The target is ADP-ribose pyrophosphatase from Bacilli: MANYIREIRSKVGHMPIFLNAVAGAVVNEQGQLLLQKRTDAGNWSLPGGMMEYGETFVETLQREMKEDAGLLVEPVKALHTFDQGFTTYPNGDQAQIICRFYLVKPVGGSLAEADPKETLALQYFDFDQLPPLFNQQSRDMISFVQAYLQAH

The starting binder is a nanobody, numbered sequentially along its chain: QVQLAESGGGLVQAGGSLRLSCAASGRDFDKFNMGWFRQAPGKERDFVAGINPKGDESYYADSVKGRFTITRDNYKNTLYLQMDSLKPEDTAVYYCKGVVFGPFPWVRFAVWGQGTLVTVSS

Every structure and binding effect described here is a computational prediction, not a measurement.

Under P105Y+R108K, the predicted interface becomes far weaker. In the starting design, our first reference, CDR3's Pro105 rests against the target's Arg38 and Phe134, while nearby Arg108 forms a salt bridge with target Asp40. Lysine keeps the charge, but tyrosine replaces a compact, rigid residue with a bulky one. The mutant has no reliable pose, and neither mutation can be singled out.

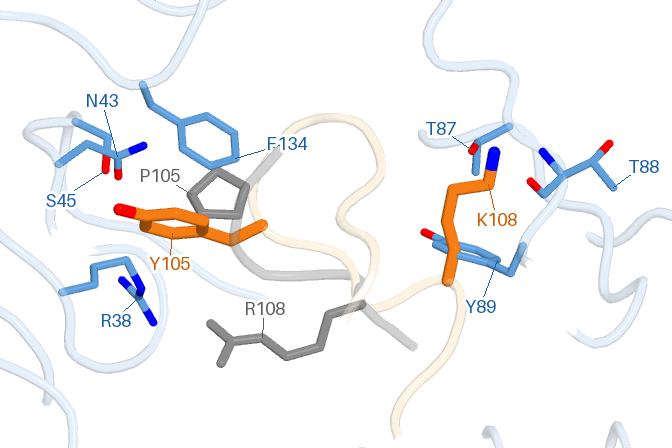
P105Y+R108K overlaid on the reference pose, with old side chains in gray, new ones in orange and target residues, including Arg38 and Phe134, in blue. Throughout, dashed lines are the polar contacts of just the one model drawn; only those that persist from model to model count as bonds in the text.

Y59H+F104I+P105I is predicted to weaken binding sharply. In the reference, CDR2's Tyr59 touches target Ala41, Gly42 and Leu120, and CDR3's Phe104 lies against target Ile97, Cys99 and Gln137. The isoleucines stay hydrophobic but give up a flat ring and proline's backbone constraint. Loop shape may suffer, though no dependable pose is available to show it.

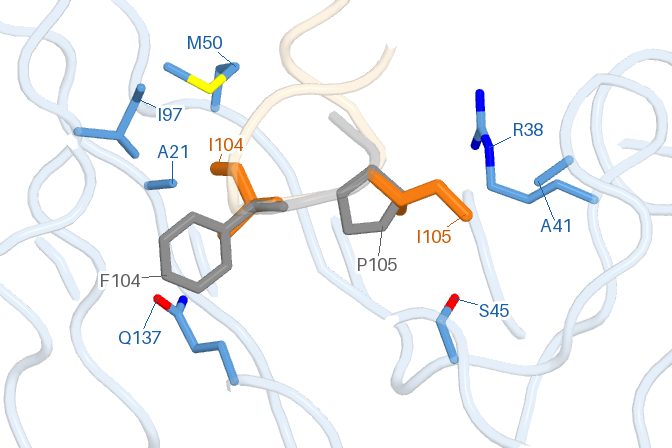
F104I and P105I near target Arg38, Ile97 and Gln137.

Introducing Y59N should leave binding about the same. The smaller asparagine gives up tyrosine's packing and its hydrogen bond to the target's Gly42 backbone, and touches target Lys37 instead. This CDR2 position apparently does not require an aromatic ring.

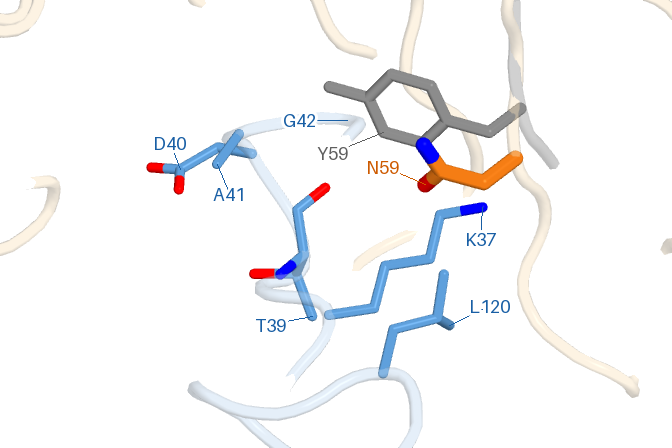
Y59N beside target Lys37, Ala41, Gly42 and Leu120.

The computed binding call for F32W+P103G+F109Y is a loss. The new rings at binder positions 32, in CDR1, and 109, in CDR3, keep their contacts around target Pro90. Gly103 preserves a backbone hydrogen bond to target Asn135 but loses proline's packing against target Gly85 and Thr87. A looser, more flexible loop is one possible cause, although the other mutations may contribute.

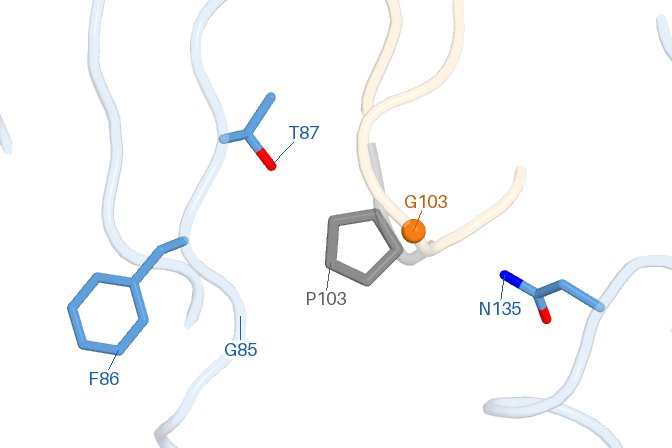
P103G with target Gly85, Thr87 and Asn135.

Under W106R, the interface is expected to become much weaker. CDR3's Trp106 fills a largely nonpolar pocket lined by target Ala21, Ala23, Gly48, Gly49, Met50 and Cys99, and hydrogen-bonds to the Gly48 backbone. The arginine design cannot be placed with confidence, plausibly because burying a charge there is costly.

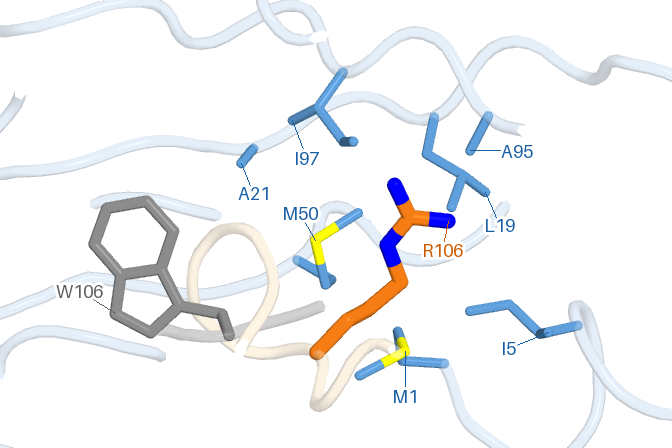
W106R overlaid on the reference pose, near target Leu19, Ala21 and Met50.

F104Y leaves predicted binding essentially unchanged. The binder's ring keeps its contacts with target Ile97, Cys99 and Gln137, adds one with Met141 and gains a hydrogen bond to Gln137. The site seems to have room for a hydroxyl, but the new bond may only repay the cost of removing water from it.

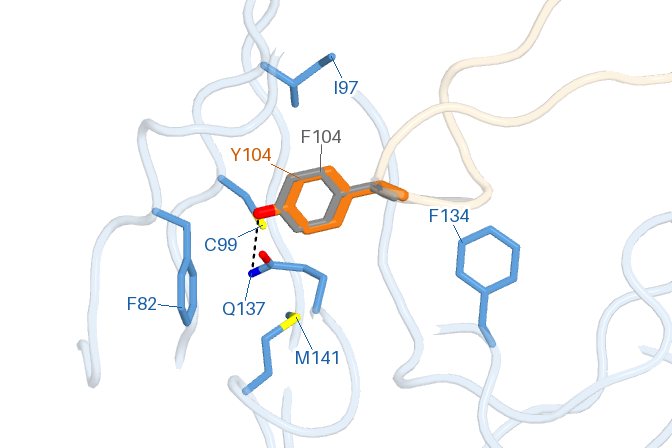
F104Y among target Ile97, Cys99, Gln137 and Met141.

Introducing W106M lowers modelled binding. Methionine still reaches target Ala21, Gly48 and Gly49, but loses Ala23, Met50, Cys99 and the backbone hydrogen bond. Its binder neighbors Pro105 and Val107 each drop a contact too. Hydrophobicity alone seems insufficient here, perhaps because a flexible chain fills the pocket less well than a flat ring.

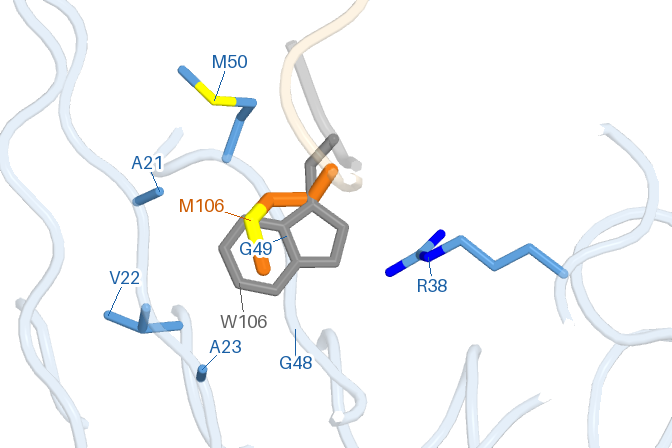
W106M with target Ala21, Ala23, Gly48, Gly49 and Met50.

For F32Y+F101I+P103Y, the prediction is no real change. Binder Tyr32 still meets target Pro90, and Ile101 in CDR3 covers target Ala41 and Phe134 as phenylalanine did. Tyr103 keeps the backbone hydrogen bond to target Asn135, trades Thr87 for Gln84 and bonds to Gln137. Other contacts come and go, including the loss of Trp106's contact with target Met50, so gains and losses may cancel.

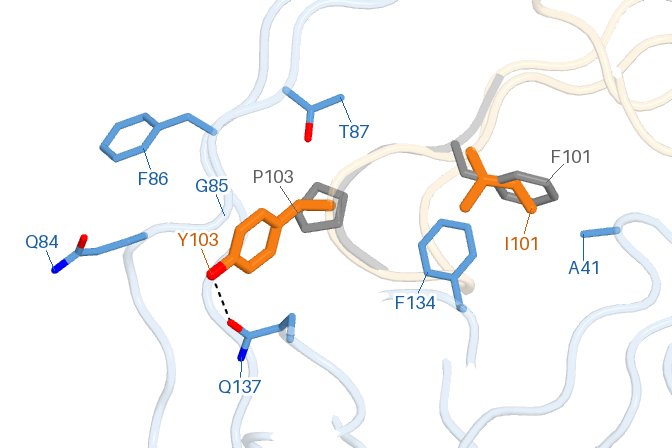
P103Y and F101I near target Ala41, Gln84, Phe134 and Gln137.

Under W106N+R108V+F109Y, the computed interface becomes far weaker. These CDR3 mutations offer the nonpolar pocket a small polar asparagine and remove the charge that binder Arg108 paired with target Asp40. No trustworthy pose emerges. The earlier single mutations make position 106 a suspect, but this design does not isolate it.

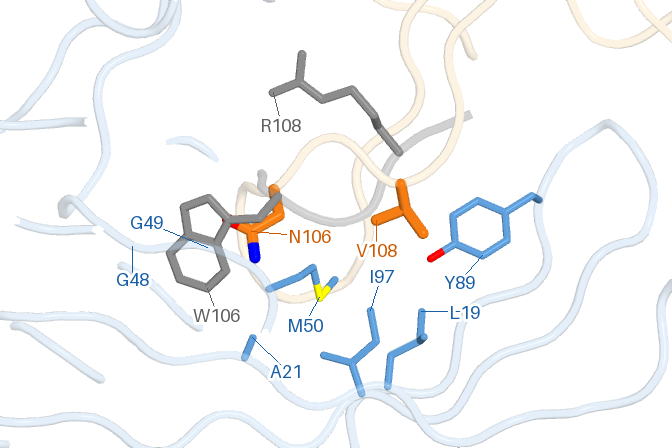
W106N and R108V near target Leu19, Ala21, Met50 and Tyr89.

K97N+W106N greatly weakens predicted binding. Asparagine again replaces the pocket tryptophan, and Lys97, at the base of CDR3, loses the charge behind its salt bridge to target Asp40. With the pose uncertain, poor pocket filling and lost charge pairing both remain candidate explanations.

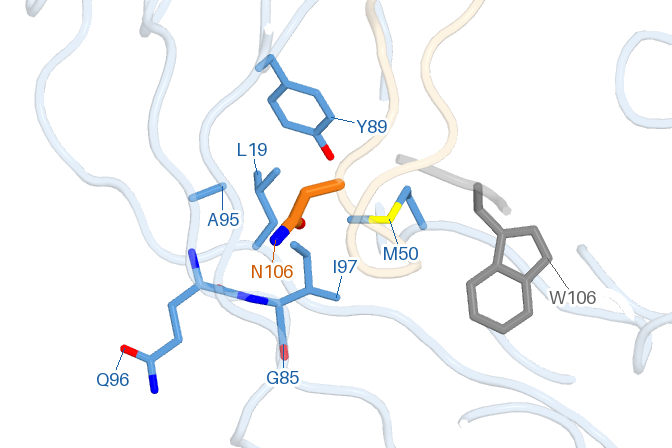
W106N overlaid on the reference pose, near target Leu19, Met50 and Ile97.

Introducing V100Y is expected to leave binding intact. CDR3's Val100 touches target Pro90, and tyrosine extends that contact to Tyr89. The position appears to accommodate a larger side chain without rewarding it, and the starting design remains the reference.

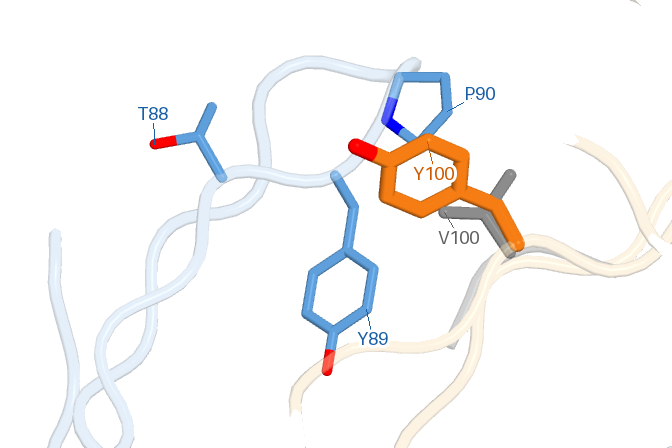
V100Y beside target Thr88, Tyr89 and Pro90.

The computed binding call for F101H is a gain. Binder Phe101 lay against target Ala41 and Phe134. Histidine keeps the Phe134 contact, packs against target Asp40 and hydrogen-bonds to its backbone, which phenylalanine's ring cannot do. A small polar ring probably suits this boundary between an aromatic side chain and exposed backbone. Elsewhere, binder Arg108 gains a salt bridge to target Glu118, while Trp106 and Val107 in the same loop each lose a contact. This design becomes the reference.

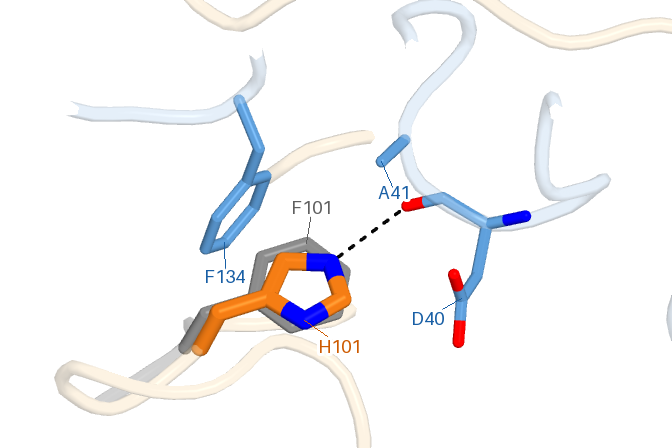
F101H with target Asp40, Ala41 and Phe134.

Under H101W+W106I, the modelled interface becomes much weaker. Tryptophan may be too large to reproduce His101's bond to the target's Asp40 backbone, and branched isoleucine offers no flat face to target Gly48 and Gly49. Both ideas are inferences, since the design settles into no convincing pose.

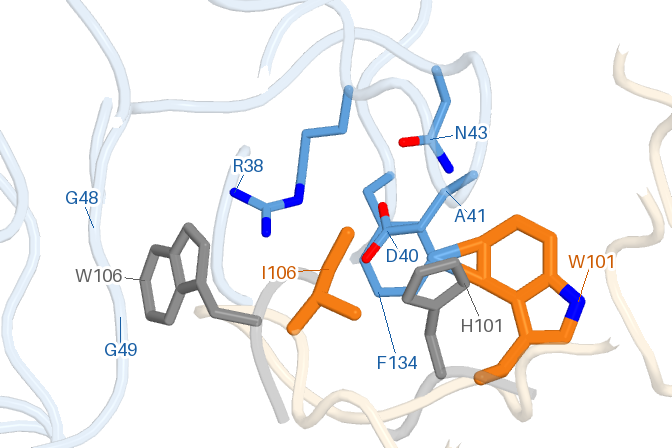
W106I and H101W near target Asp40, Gly48, Gly49 and Phe134.

E57D+W106F strengthens predicted binding. In the reference, binder Trp106 touches target Ala21, Ala23, Pro47, Gly48 and Gly49. Phenylalanine keeps all of these and adds Cys99, suggesting that a smaller aromatic ring serves the pocket well. In CDR2, Glu57 had no stable contact, and the shorter aspartate just grazes target Gly42 and Asn43. The gain cannot be assigned to either mutation alone, and both join His101 in the new reference.

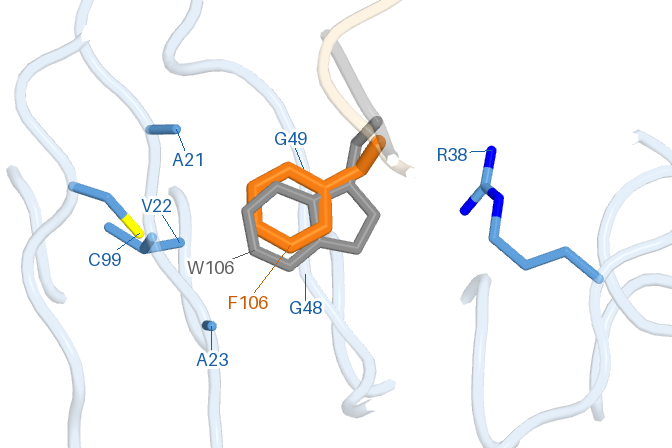
W106F among target Ala21, Ala23, Gly48, Gly49 and Cys99.

Introducing H101Y+P105W is predicted to lower binding steeply. Binder Pro105 nestles among target Arg38, Ser45 and Phe134, and binder His101 also leans on Phe134. Enlarging both could crowd this patch and break the hydrogen bond to target Asp40, but the mutant's placement is too uncertain to tell.

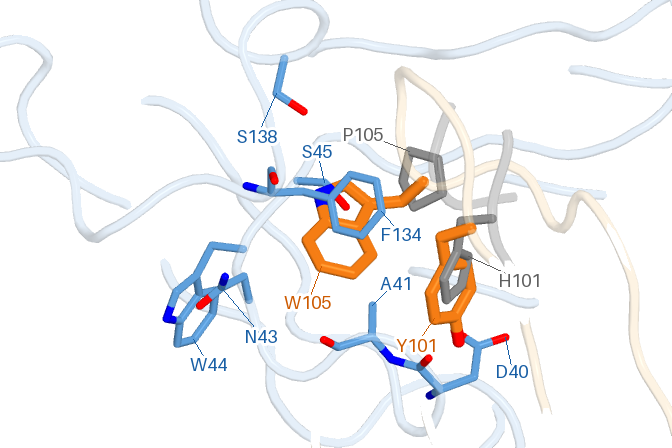
P105W and H101Y overlaid on the reference pose, near target Asp40, Ser45 and Phe134.

For F32Y+D57E+G102A, the prediction is a loss. Binder Tyr32 keeps target Pro90, while the restored Glu57 only brushes target Asn43. CDR3's Gly102 skimmed target Thr87, Tyr89 and Phe134, and alanine now presses on Thr87. These small contact changes do not explain the result. The loop may need glycine's backbone freedom, or position 57 may favor the shorter acid.

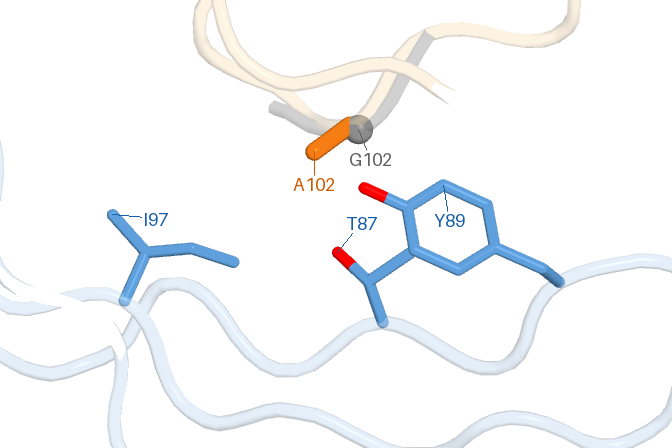
G102A near target Thr87, Tyr89 and Ile97.

Under D28G+R108Y+A110D, the predicted interface becomes stronger. Binder Arg108 had salt bridges to target Asp40 and Glu118, but also sat near the positive charge of target Arg38. Tyrosine occupies a different patch, packing against target Ile5, Leu19, Tyr89 and Asp93 and hydrogen-bonding to Arg9 and Asp93. A ring with a polar tip seems well matched to that mixed surface.

Binder position 28, in CDR1, only grazes target Pro90 before and after, and position 110, in CDR3, has no lasting contact in either form. Either could still act indirectly, so Tyr108 cannot take sole credit. Nearby contacts shift too: binder Asp57 gains a salt bridge to target Lys37, and binder Phe32 leaves Pro90. All three mutations carry forward into the reference.

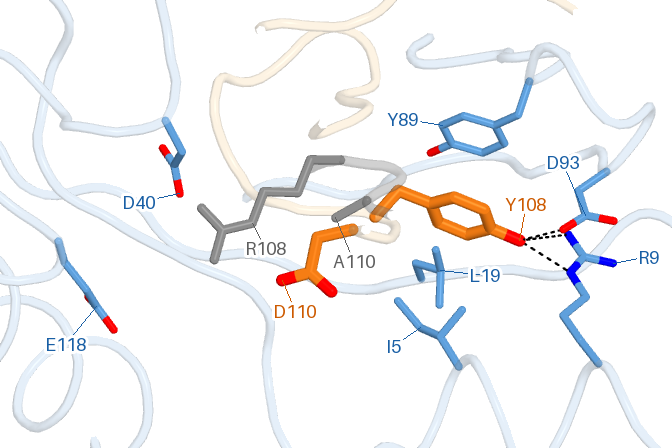
R108Y and A110D with target Ile5, Arg9, Leu19, Asp40, Tyr89 and Asp93.

N33F+P105K severely weakens computed binding. CDR1's Asn33 hydrogen-bonded to the backbone of target Asp40 and Gly42, and phenylalanine offers only packing in exchange. Lys105 keeps proline's neighbors and bonds to target Gln36, but loses a backbone hydrogen bond to target Arg38 and puts a positive charge beside that arginine. Binder Asp57 also lets go of target Lys37 and Asn43. Repulsion and lost polar contacts could both contribute.

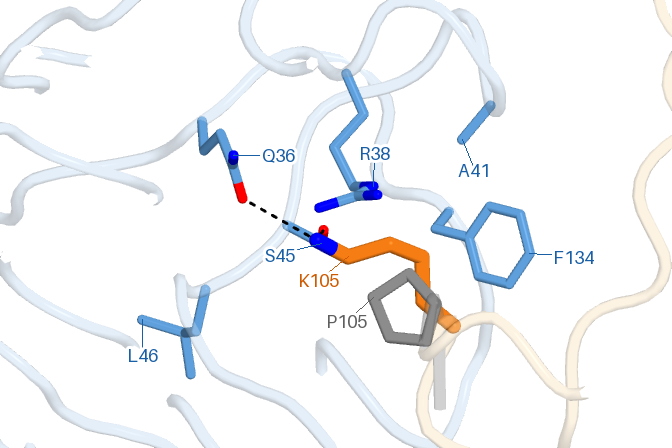
P105K with target Gln36, Arg38, Ser45 and Phe134.

The best design overall carries D28G+E57D+F101H+W106F+R108Y+A110D and is predicted to bind far better than the start, with a confidently modelled interface: QVQLAESGGGLVQAGGSLRLSCAASGRGFDKFNMGWFRQAPGKERDFVAGINPKGDDSYYADSVKGRFTITRDNYKNTLYLQMDSLKPEDTAVYYCKGVVHGPFPFVYFDVWGQGTLVTVSS

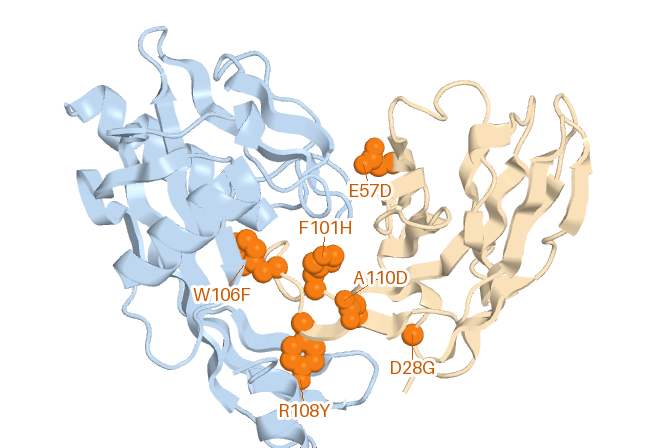
The final complex, with the target in pale blue, the binder in pale orange and side chains that differ from the start as orange spheres.

The predictions favor a binder whose CDR3 carries most of the interface. At position 106, they prefer an aromatic ring against target Ala21, Gly48 and Gly49, with phenylalanine in the best design. At 101, they favor histidine, which can both touch target Phe134 and bond to the Asp40 backbone. Tyrosine at 108 appears to suit the patch around target Leu19, Tyr89 and Asp93, though it arrived with other mutations. Either phenylalanine or tyrosine serves at 104, and Pro105 is worth keeping, since every design replacing it fares far worse, always alongside other changes.

Outside CDR3, the favored design uses short polar side chains, Asn33 and Asp57, to engage the target's stretch from Lys37 to Asn43. Binder positions 59 and 100 look more forgiving. The predictions argue against charged, small polar or flexible residues at 106, and more tentatively against bulk or positive charge at 105, beside target Arg38.